# Side-chain changes in an antibody Fv modelled against the HicA toxin

The target is the HicA toxin of a Methanocella toxin-antitoxin system: MTKQAPIEPQKLVKLLEKLGYVNKTTDGLHAIFQREGNVKSIMIQQTRDLTPALLKQVLIKVSDQTGVSINTLNDMLKEM

The starting Fv, with VH and VL each numbered sequentially, is: VH: EVQLVESGGGLVQPGGSLRLSCAASEFTSRWLLSSWVRQAPGKGLEWVSVIVIGGSTKYADSVKGRFTISRDNSKNTLYLQMNSLRAEDTGVYYCARLSFSNRYYWGQGTLVTVSS VL: DIQMTQSPSSLSASVGDRVTITCQASQDISDELNWYQQKPGKAPKLLIFDATKLETGVPSRFSASGSGTDFTFTISSLQPEDIATYYCHQDRGLRMTFGQGTRLEIK

A model of the two together, with the target as the first chain:
């Protein structure tokens, strides 16, 4: 899809931090993010850009955990 | 251009309460986060509290348990409820809100004086 | 919390001088740093965001550089209206912090 390029992991990390997630653990391949007082997490593979399909899967989880709509999350990524 | 206007400051005795408001000139503006920053007379800028777009909040240790940040997105308004006020809370309180383009907008400030 | 060490605390310079102010973060903040100008009795005015980007309407004599932990703010040719206090501000995490400020005066 010409409108959705792979996304650098660092851009998604910025988004998560602005939503209040904190990096809990990193093993060189994956980073685990959680919001304070929440047990649910987001896992990001750090070594590759995220495909549009993987990004969508992550954004669905973020939307479910935060209540921020997927459209708003995409707007945040687009403007960042 | 979006403008932010703080209100609710004033003179209050120690132990008292105040509620600050910060209204945005445009109801449709969206913010990644919204914060309160204060400045004691002749001193530097000190972060007080933040609320992010998803609703999570954080507080400076000096105000935690006494201050509560909140918002009403339908009015595009940010609030700070300040309880158990102390003399060291005296200062100008600024609303600072971060746009989606990573630019902070600041209000003019509202003065809070906590004095016997 | 991320500590911001700003240098110098005060500075006196002549019109036309090049002025440099630095901030050092206690940990990597990538490009999440802003620079503000504050004049007495006024709100802080955003000059630089994302470490290096000039805000709309800010004169080109203002510039900034850096990423990670070391950041520099420069006025290439000081003007009389640049008398103010300057602050750096990190917002990498939600617990944002400010440098202590640099009071700039004209000789």
């Amino acid at each position: 899809m010409t409108k959705q390029a792979p996304i650098e992991p660092q851009k998604l990390v910025k988004l998560l931090e602005k939503l209040g997630y904190v990096n809990k653990t990193t093993d060189g391949l994956h980073a685990i993010f959680q919001r304070e007082g929440n047990v649910k997490s987001i896992m990001i593979q750090q070594t590759r850009d995220l495909t549009p399909a993987l990004l969508k899967q992550v954004l669905i989880k973020v939307s479910d955990q935060t209540g921020v709509s997927i459209n708003t999350l995409n707007d945040m990524l687009k403007e960042m | 251009e979006v403008q932010l206007v703080e209100s609710g400051g004033g003179l209050v005795q120690p132990g008292g309460s105040l509620r600050l408001s910060c209204a945005a000139s445009e109801f449709t503006s969206r913010w990644l986060l919204s914060s309160w920053v204060r400045q004691a007379p002749g001193k530097g800028l000190e972060w007080v509290s933040v609320i992010v777009i998803g609703g999570s909040t954080k507080y400076a240790d000096s105000v935690k348990g006494r201050f509560t940040i909140s918002r009403d997105n339908s009015k595009n308004t940010l609030y700070l409820q300040m309880n158990s006020l102390r003399a060291e809370d005296t200062g100008v309180y600024y609303c600072a809100r971060l746009s989606f383009s990573n630019r902070y907008y600041w209000g003019q400030g509202t003065l809070v004086t906590v004095s016997s | 919390d991320i500590q911001m060490t700003q240098s110098p605390s005060s500075l006196s310079a002549s019109v036309g001088d090049r002025v440099t102010i630095t901030c050092q973060a206690s940990q990597d903040i990538s490009d999440e740093l802003n620079w503000y100008q504050q004049k007495p009795g006024k709100a802080p005015k955003l000059l630089i965001f994302d470490a290096t980007k000039l805000e709309t309407g800010v004169p080109s004599r203002f510039s900034a550089s850096g990423s990670g932990t070391d950041f520099t703010f420069t006025i290439s040719s000081l003007q009389p209206e640049d008398i103010a206090t300057y602050y750096c501000h990190q917002d990498r995490g939600l617990r944002m912090t400010f440098g202590q400020g640099t009071r700039l005066e004209i000789k």

All structures and outcomes described here come from prediction, and none from measurement.

## 1. VL Arg92 to Asn

VL Arg92, in CDR-L3, lies against target Glu17 and forms a salt bridge with it. The Asn variant is assessed first, and its predicted binding is much weaker than that of the parent sequence, here the starting Fv. It cannot be placed reliably on the target. Asn is short and neutral, so it probably gives up both the reach and the charge that suit Glu17.

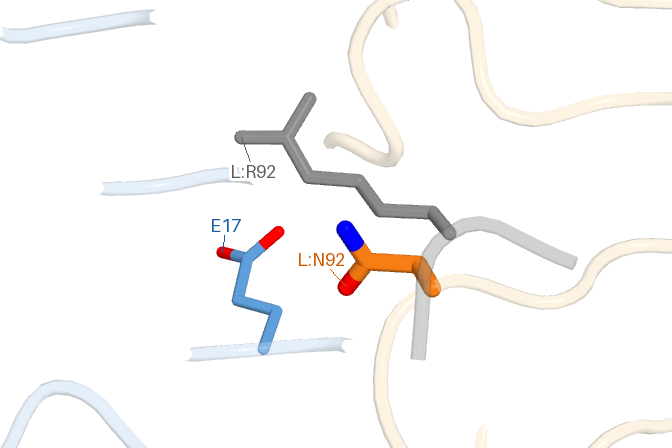
VL Arg92 (gray) is changed to Asn (orange) beside target Glu17 (blue). Dashes in these pictures mark polar contacts in a single prediction; the text follows the consensus of the predictions, so the two can differ.

## 2. VH Phe100 to Trp

VH Phe100, in CDR-H3, rests on a helical surface formed by target Thr72, Asp75, Met76 and Glu79. The computed effect of Trp on binding is strongly unfavorable, and the complex has no dependable model. Trp keeps the aromatic character, but its larger ring system may not fit the same space.

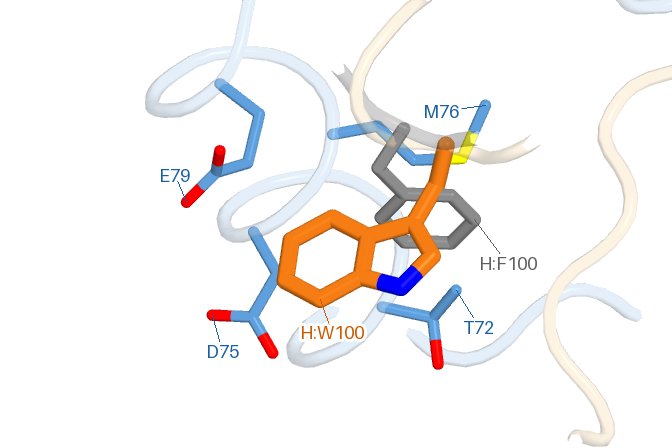
VH Phe100 to Trp is shown with target Thr72, Asp75, Met76 and Glu79.

## 3. VH Phe100 to Lys

This design puts a positive charge in place of the same ring, next to target Asp75 and Glu79. Lys appears highly unfavorable to predicted binding, and the binding mode becomes uncertain. The nearby acids might seem to invite Lys, but a flexible charged chain probably cannot replace a flat nonpolar face against target Met76.

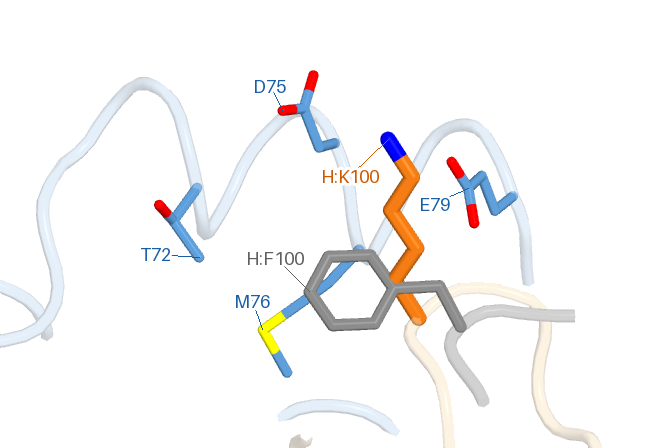
The VH Phe100 to Lys variant is overlaid on the parent pose, with target Thr72, Asp75, Met76 and Glu79.

## 4. VL Arg92 to Tyr

VL Arg92, the partner of target Glu17, is now replaced by a large residue able to donate a hydrogen bond. With the parent sequence as the baseline, Tyr sharply lowers predicted affinity and leaves the docking unresolved. Both Tyr and Asn lack a positive charge, which suggests that bulk or polarity cannot substitute for the salt bridge.

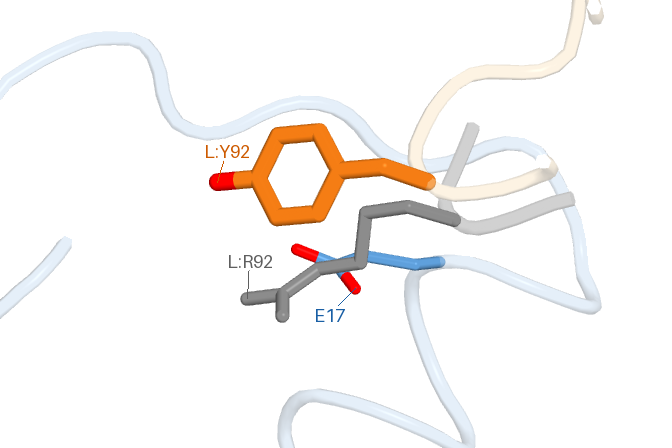
VL Arg92 to Tyr is shown with target Glu17.

## 5. VH Gly54 to Arg

VH Gly54, in CDR-H2, only grazes target Leu19, Thr66 and Val68. Set against the parent sequence, the Arg variant is far inferior in modelled binding, and no reliable complex emerges. A long charged side chain may crowd this uncharged patch, or the loop may need the backbone freedom of Gly.

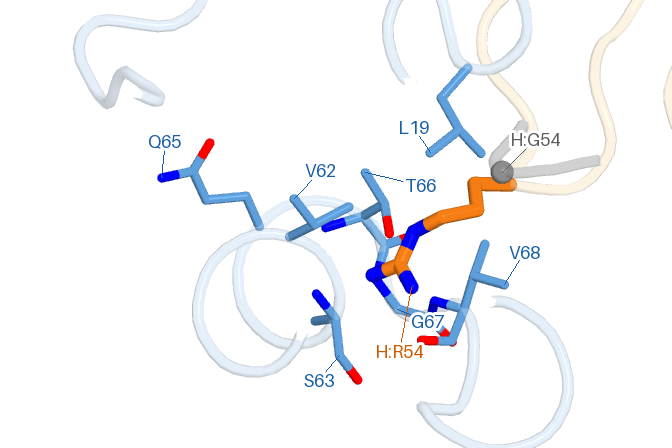
The VH Gly54 to Arg variant is overlaid on the parent pose, near target Leu19, Thr66 and Val68.

## 6. VH Phe100 to Ile

Ile offers a nonpolar, branched alternative to the ring that covers target Thr72, Asp75, Met76 and Glu79. Its predicted binding is weaker than that of the parent sequence, and its placement is uncertain. The drop is smaller than with Trp or Lys, but the three results together suggest that the site selects the size and shape of Phe.

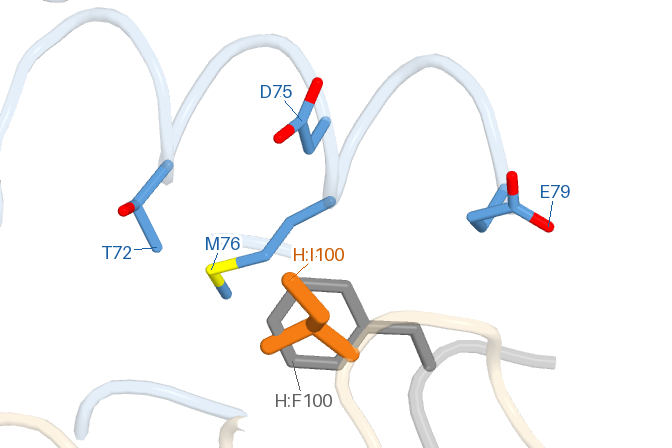
VH Phe100 to Ile is shown with target Thr72, Asp75, Met76 and Glu79.

## 7. VH Ser101 to His

VH Ser101, in CDR-H3, makes only marginal contact with target Glu79. The predicted effect of His on binding is strongly unfavorable, with no trustworthy model of the complex. A bulkier residue here may disturb the seating of the adjacent VH Phe100.

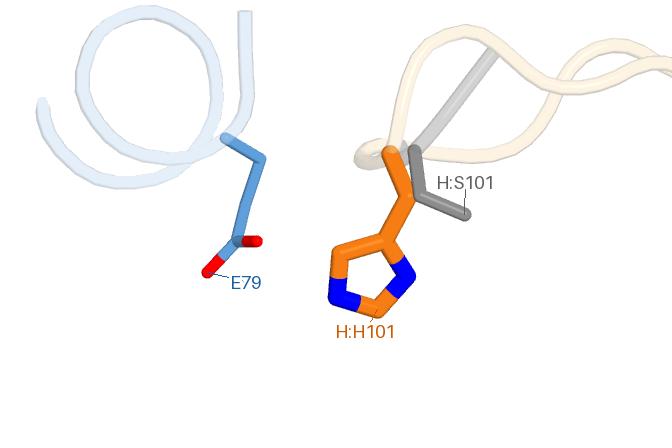
VH Ser101 to His is shown with target Glu79.

## 8. VH Ser56 to Leu and VH Leu98 to Glu

VH Ser56, in CDR-H2, brushes target Leu19 and Arg35, while VH Leu98, in CDR-H3, lies against target Lys18. Together the two changes appear favorable to predicted binding, and both enter the parent sequence.

VH Glu98 keeps the contact with Lys18 and adds a salt bridge, while VH Leu56 lightly touches target Leu19, Gly20 and Arg35. Lys18 also gains packing from VH Leu32 and loses its salt bridge with VL Glu32. The new charge pair is a plausible contributor, but this design cannot separate the two changes.

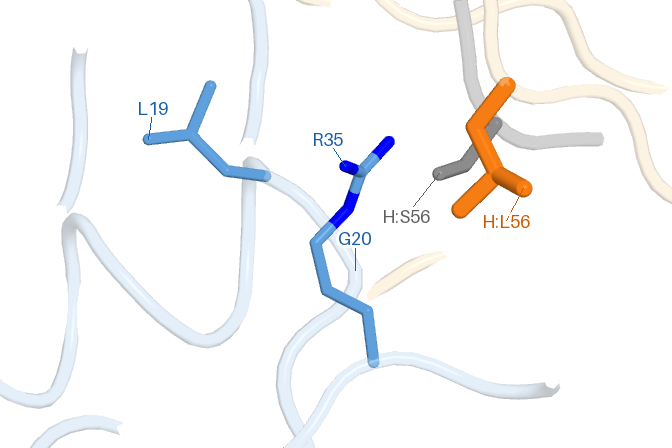
VH Ser56 to Leu is shown with target Leu19, Gly20 and Arg35.

## 9. VH Ser101 to Arg

VH Ser101, still at the edge of target Glu79, is exchanged for a positively charged residue. Relative to the updated parent sequence, Arg lowers predicted affinity. It does lie against Glu79 and form a salt bridge, so the contacts do not explain the decline. As with His, added bulk may carry a cost.

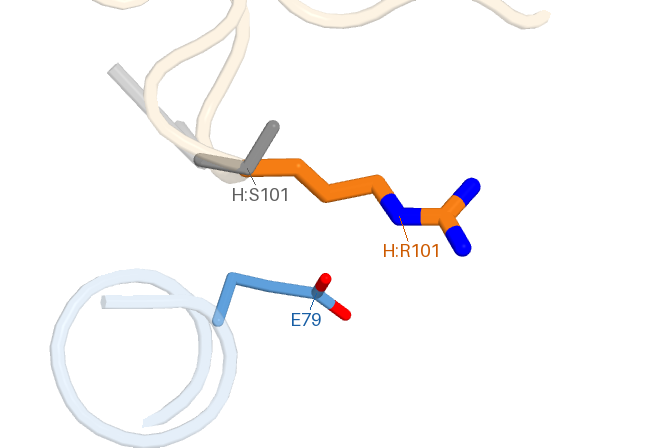
VH Ser101 to Arg is shown with target Glu79.

## 10. VL Glu32 to Asn

In the current parent sequence, VL Glu32 of CDR-L1 contacts target Lys14 and forms a salt bridge with it. The Asn variant proves far superior in computed binding and becomes the parent sequence.

VL Asn32 hydrogen-bonds to Lys14, and VL Asp50 of CDR-L2 gains a salt bridge to that lysine. With VL Asp31 also nearby, removing one acid may relieve charge crowding while leaving Lys14 well partnered.

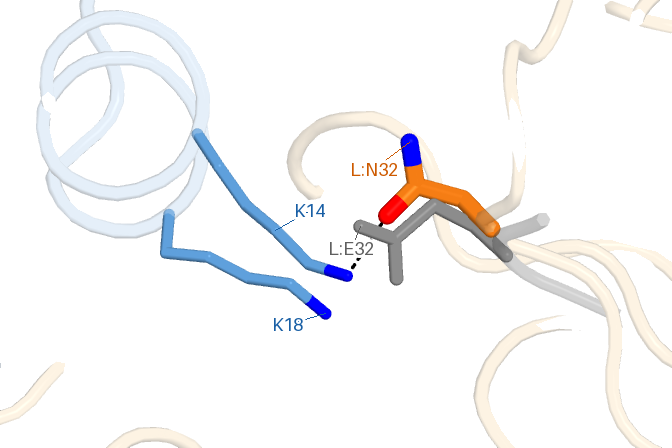
VL Glu32 to Asn is shown with target Lys14 and Lys18.

## 11. VH Ser101 to Arg with VL Asn32 in place

Arg again replaces VH Ser101, which still only skims target Glu79. In this background, predicted binding is much weaker than that of the parent sequence. VH Arg101 meets Glu79 without a salt bridge, and VH Arg30 of CDR-H1 trades its packing against target Asp75 for a hydrogen bond to target Thr72. The larger residue may be unsettling neighboring contacts along this helix.

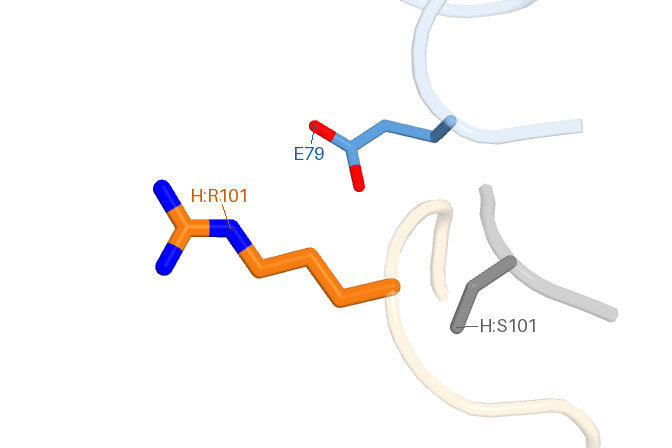
VH Ser101 to Arg is shown with target Glu79 in the VL Asn32 background.

## 12. VH Ser101 to Gln

Gln provides a longer but neutral alternative to the Ser near target Glu79. Its computed effect on binding is unfavorable. VH Gln101 lies against Glu79 and hydrogen-bonds to it, so added contact again brings no benefit. His, Arg and Gln differ in chemistry but are all larger than Ser, which points to size as the likely problem.

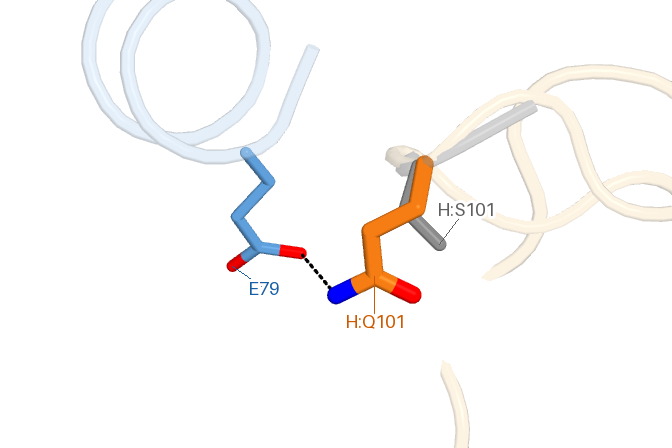
VH Ser101 to Gln is shown with target Glu79.

## 13. VH Leu32 to Glu and VL Arg92 to His

VH Leu32, in CDR-H1, sits against target Lys18 and Met76, and VL Arg92 pairs with target Glu17. The two changes together appear highly unfavorable to predicted binding, and the Fv has no well-defined position on the target. Glu brings a charge to the nonpolar Met76, while the shorter, mostly neutral His is unlikely to sustain the salt bridge. Either or both could be responsible.

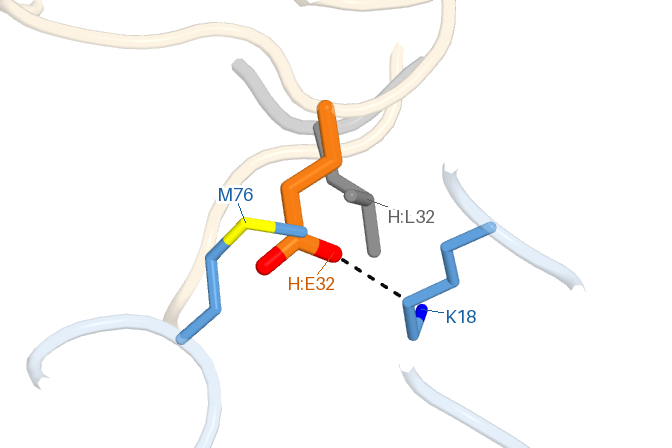
VH Leu32 to Glu is shown with target Lys18 and Met76.

## 14. VH Leu33 to Pro

VH Leu33, in CDR-H1, makes slight contact with target Lys18. Compared with the parent sequence, Pro greatly lowers predicted affinity and yields no reliable complex. So light a contact hardly accounts for the loss. More likely, Pro restricts the backbone and distorts the loop carrying VH Arg30 and Leu32.

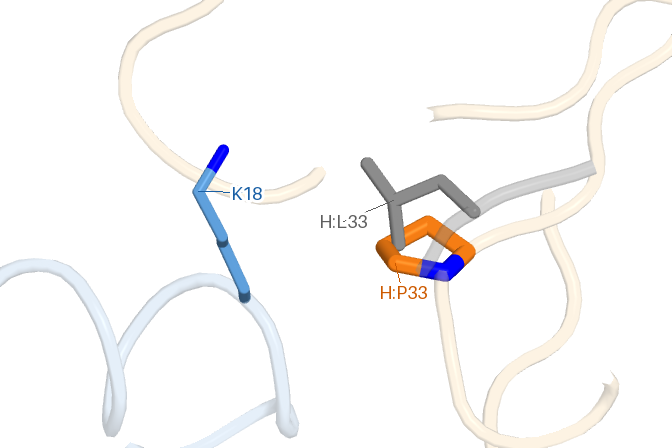
VH Leu33 to Pro is shown with target Lys18.

## 15. VH Val52 to Ala

VH Val52, in CDR-H2, rests against target Leu19. The Ala variant is superior to the parent sequence in modelled binding, and the change is carried forward.

VH Ala52 merely brushes target Lys18, but CDR-H1 engages more fully. VH Arg30 gains a salt bridge with target Glu79, VH Leu32 reaches target Met80, and VH Leu33 settles against Lys18. The smaller side chain may let the neighboring loop approach more closely.

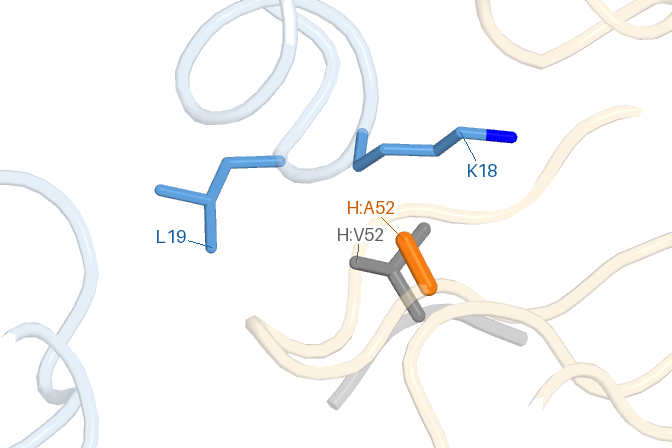
VH Val52 to Ala is shown with target Lys18 and Leu19.

## 16. VH Glu98 to Val and VH Ser101 to Arg

VH Glu98 lies along target Lys18 and forms a salt bridge with it, while VH Ser101 is at the fringe of target Glu79. The predicted binding of the double variant is weaker than that of the parent sequence.

VH Val98 makes no consistent target contact, although VH Arg101 meets Glu79 and VL Leu94 gains contact with Lys18. VH Arg30 loses its salt bridge to Glu79, and VH Leu32 loses its packing against target Met76 and Met80. Arg101 is unfavorable alone in earlier backgrounds, so the decline cannot be assigned to Val98.

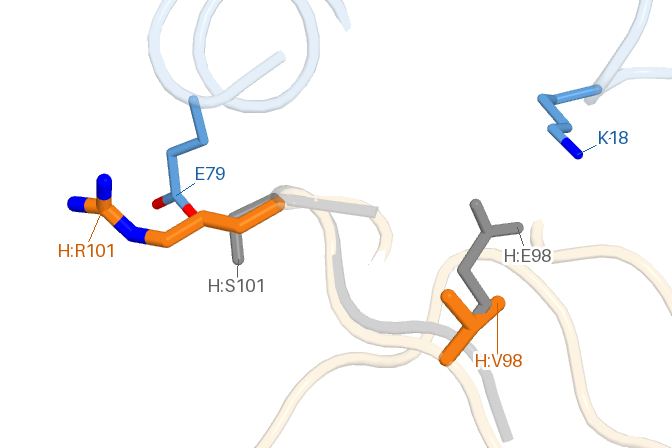
VH Glu98 to Val and VH Ser101 to Arg are shown with target Lys18 and Glu79.

## 17. VH Leu32 to Tyr

In the parent sequence, VH Leu32 contacts target Lys18, Met76 and Met80. The computed effect of Tyr on binding is unfavorable. Tyr keeps these contacts and adds a hydrogen bond to the backbone of Met76, so the contacts leave the result unexplained. A compact aliphatic side chain may simply suit the methionines better.

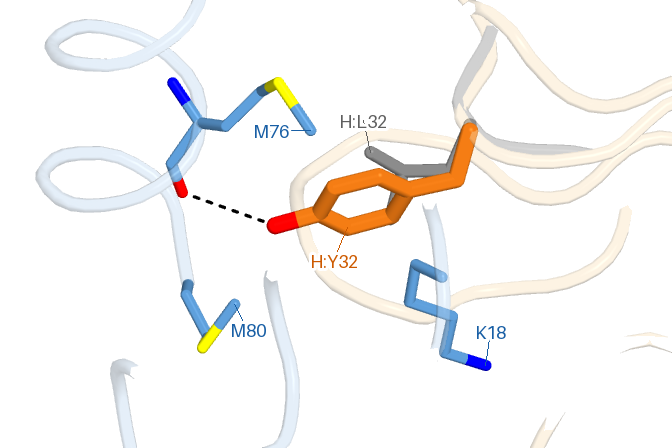
VH Leu32 to Tyr is shown with target Lys18, Met76 and Met80.

## 18. VH Glu98 to Asp

This change shortens VH Glu98, a salt-bridge partner of target Lys18, by one methylene while keeping its charge. Asp appears unfavorable to predicted binding. It makes only faint contact with Lys18 and no salt bridge. VH Arg30 also loses its bridge to target Glu79, and VH Ile53 its packing against target Leu19. The acid here probably needs the reach of Glu.

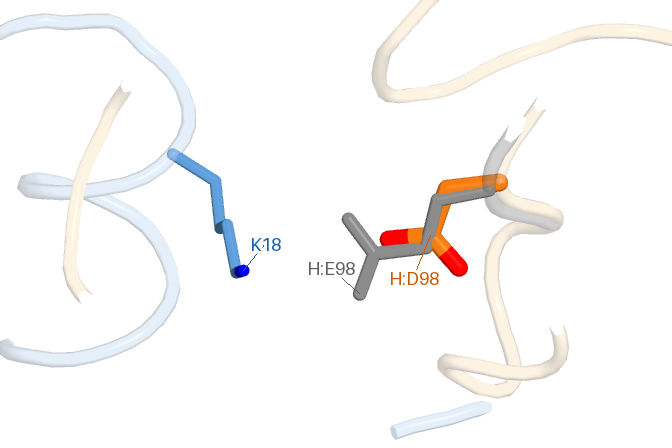
VH Glu98 to Asp is shown with target Lys18.

## Final sequence and the preferences of the target

Design 15 is the best overall, with predicted binding far stronger than that of the starting Fv and a confidently modelled interface. It carries VH Val52 to Ala, VH Ser56 to Leu, VH Leu98 to Glu and VL Glu32 to Asn.

Its sequence is: VH: EVQLVESGGGLVQPGGSLRLSCAASEFTSRWLLSSWVRQAPGKGLEWVSVIAIGGLTKYADSVKGRFTISRDNSKNTLYLQMNSLRAEDTGVYYCARESFSNRYYWGQGTLVTVSS VL: DIQMTQSPSSLSASVGDRVTITCQASQDISDNLNWYQQKPGKAPKLLIFDATKLETGVPSRFSASGSGTDFTFTISSLQPEDIATYYCHQDRGLRMTFGQGTRLEIK

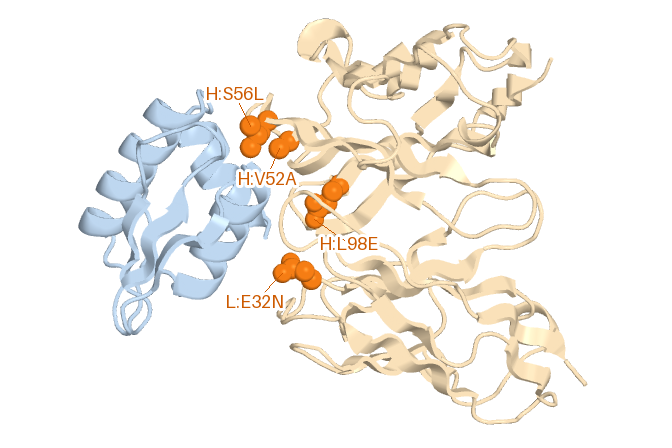
The final complex is shown with the target in pale blue, the Fv in pale orange and the side chains that differ from the start as orange spheres.

The predictions favor complementary charges along the helix bearing target Lys14, Glu17 and Lys18. Glu17 is best served by Arg at VL 92. Lys18 pairs with VL Asp91, which also hydrogen-bonds to it through the backbone, and with VH Glu98, which does better than the shorter Asp. Lys14 pairs with VL Asp31 and Asp50, with neutral Asn preferred to another acid at VL 32.

Around target Met76, the models favor well-fitted nonpolar residues: Phe at VH 100 and Leu at VH 32, supported by VH Ile53. VH Arg30 bridges to target Asp75 and Glu79. Further contacts come from VH Leu33 at target Lys18, VH Leu56 and VL Leu94 at target Gly20, and VH Lys58 at target Glu36.

Small residues are favored at VH 52, 54 and 101, namely Ala, Gly and Ser. The predictions argue against enlarging these, replacing VH Phe100 or VL Arg92, or putting Pro at VH 33. They also give no support to adding bulk at VH 32 or 101 for the sake of an extra hydrogen bond or salt bridge.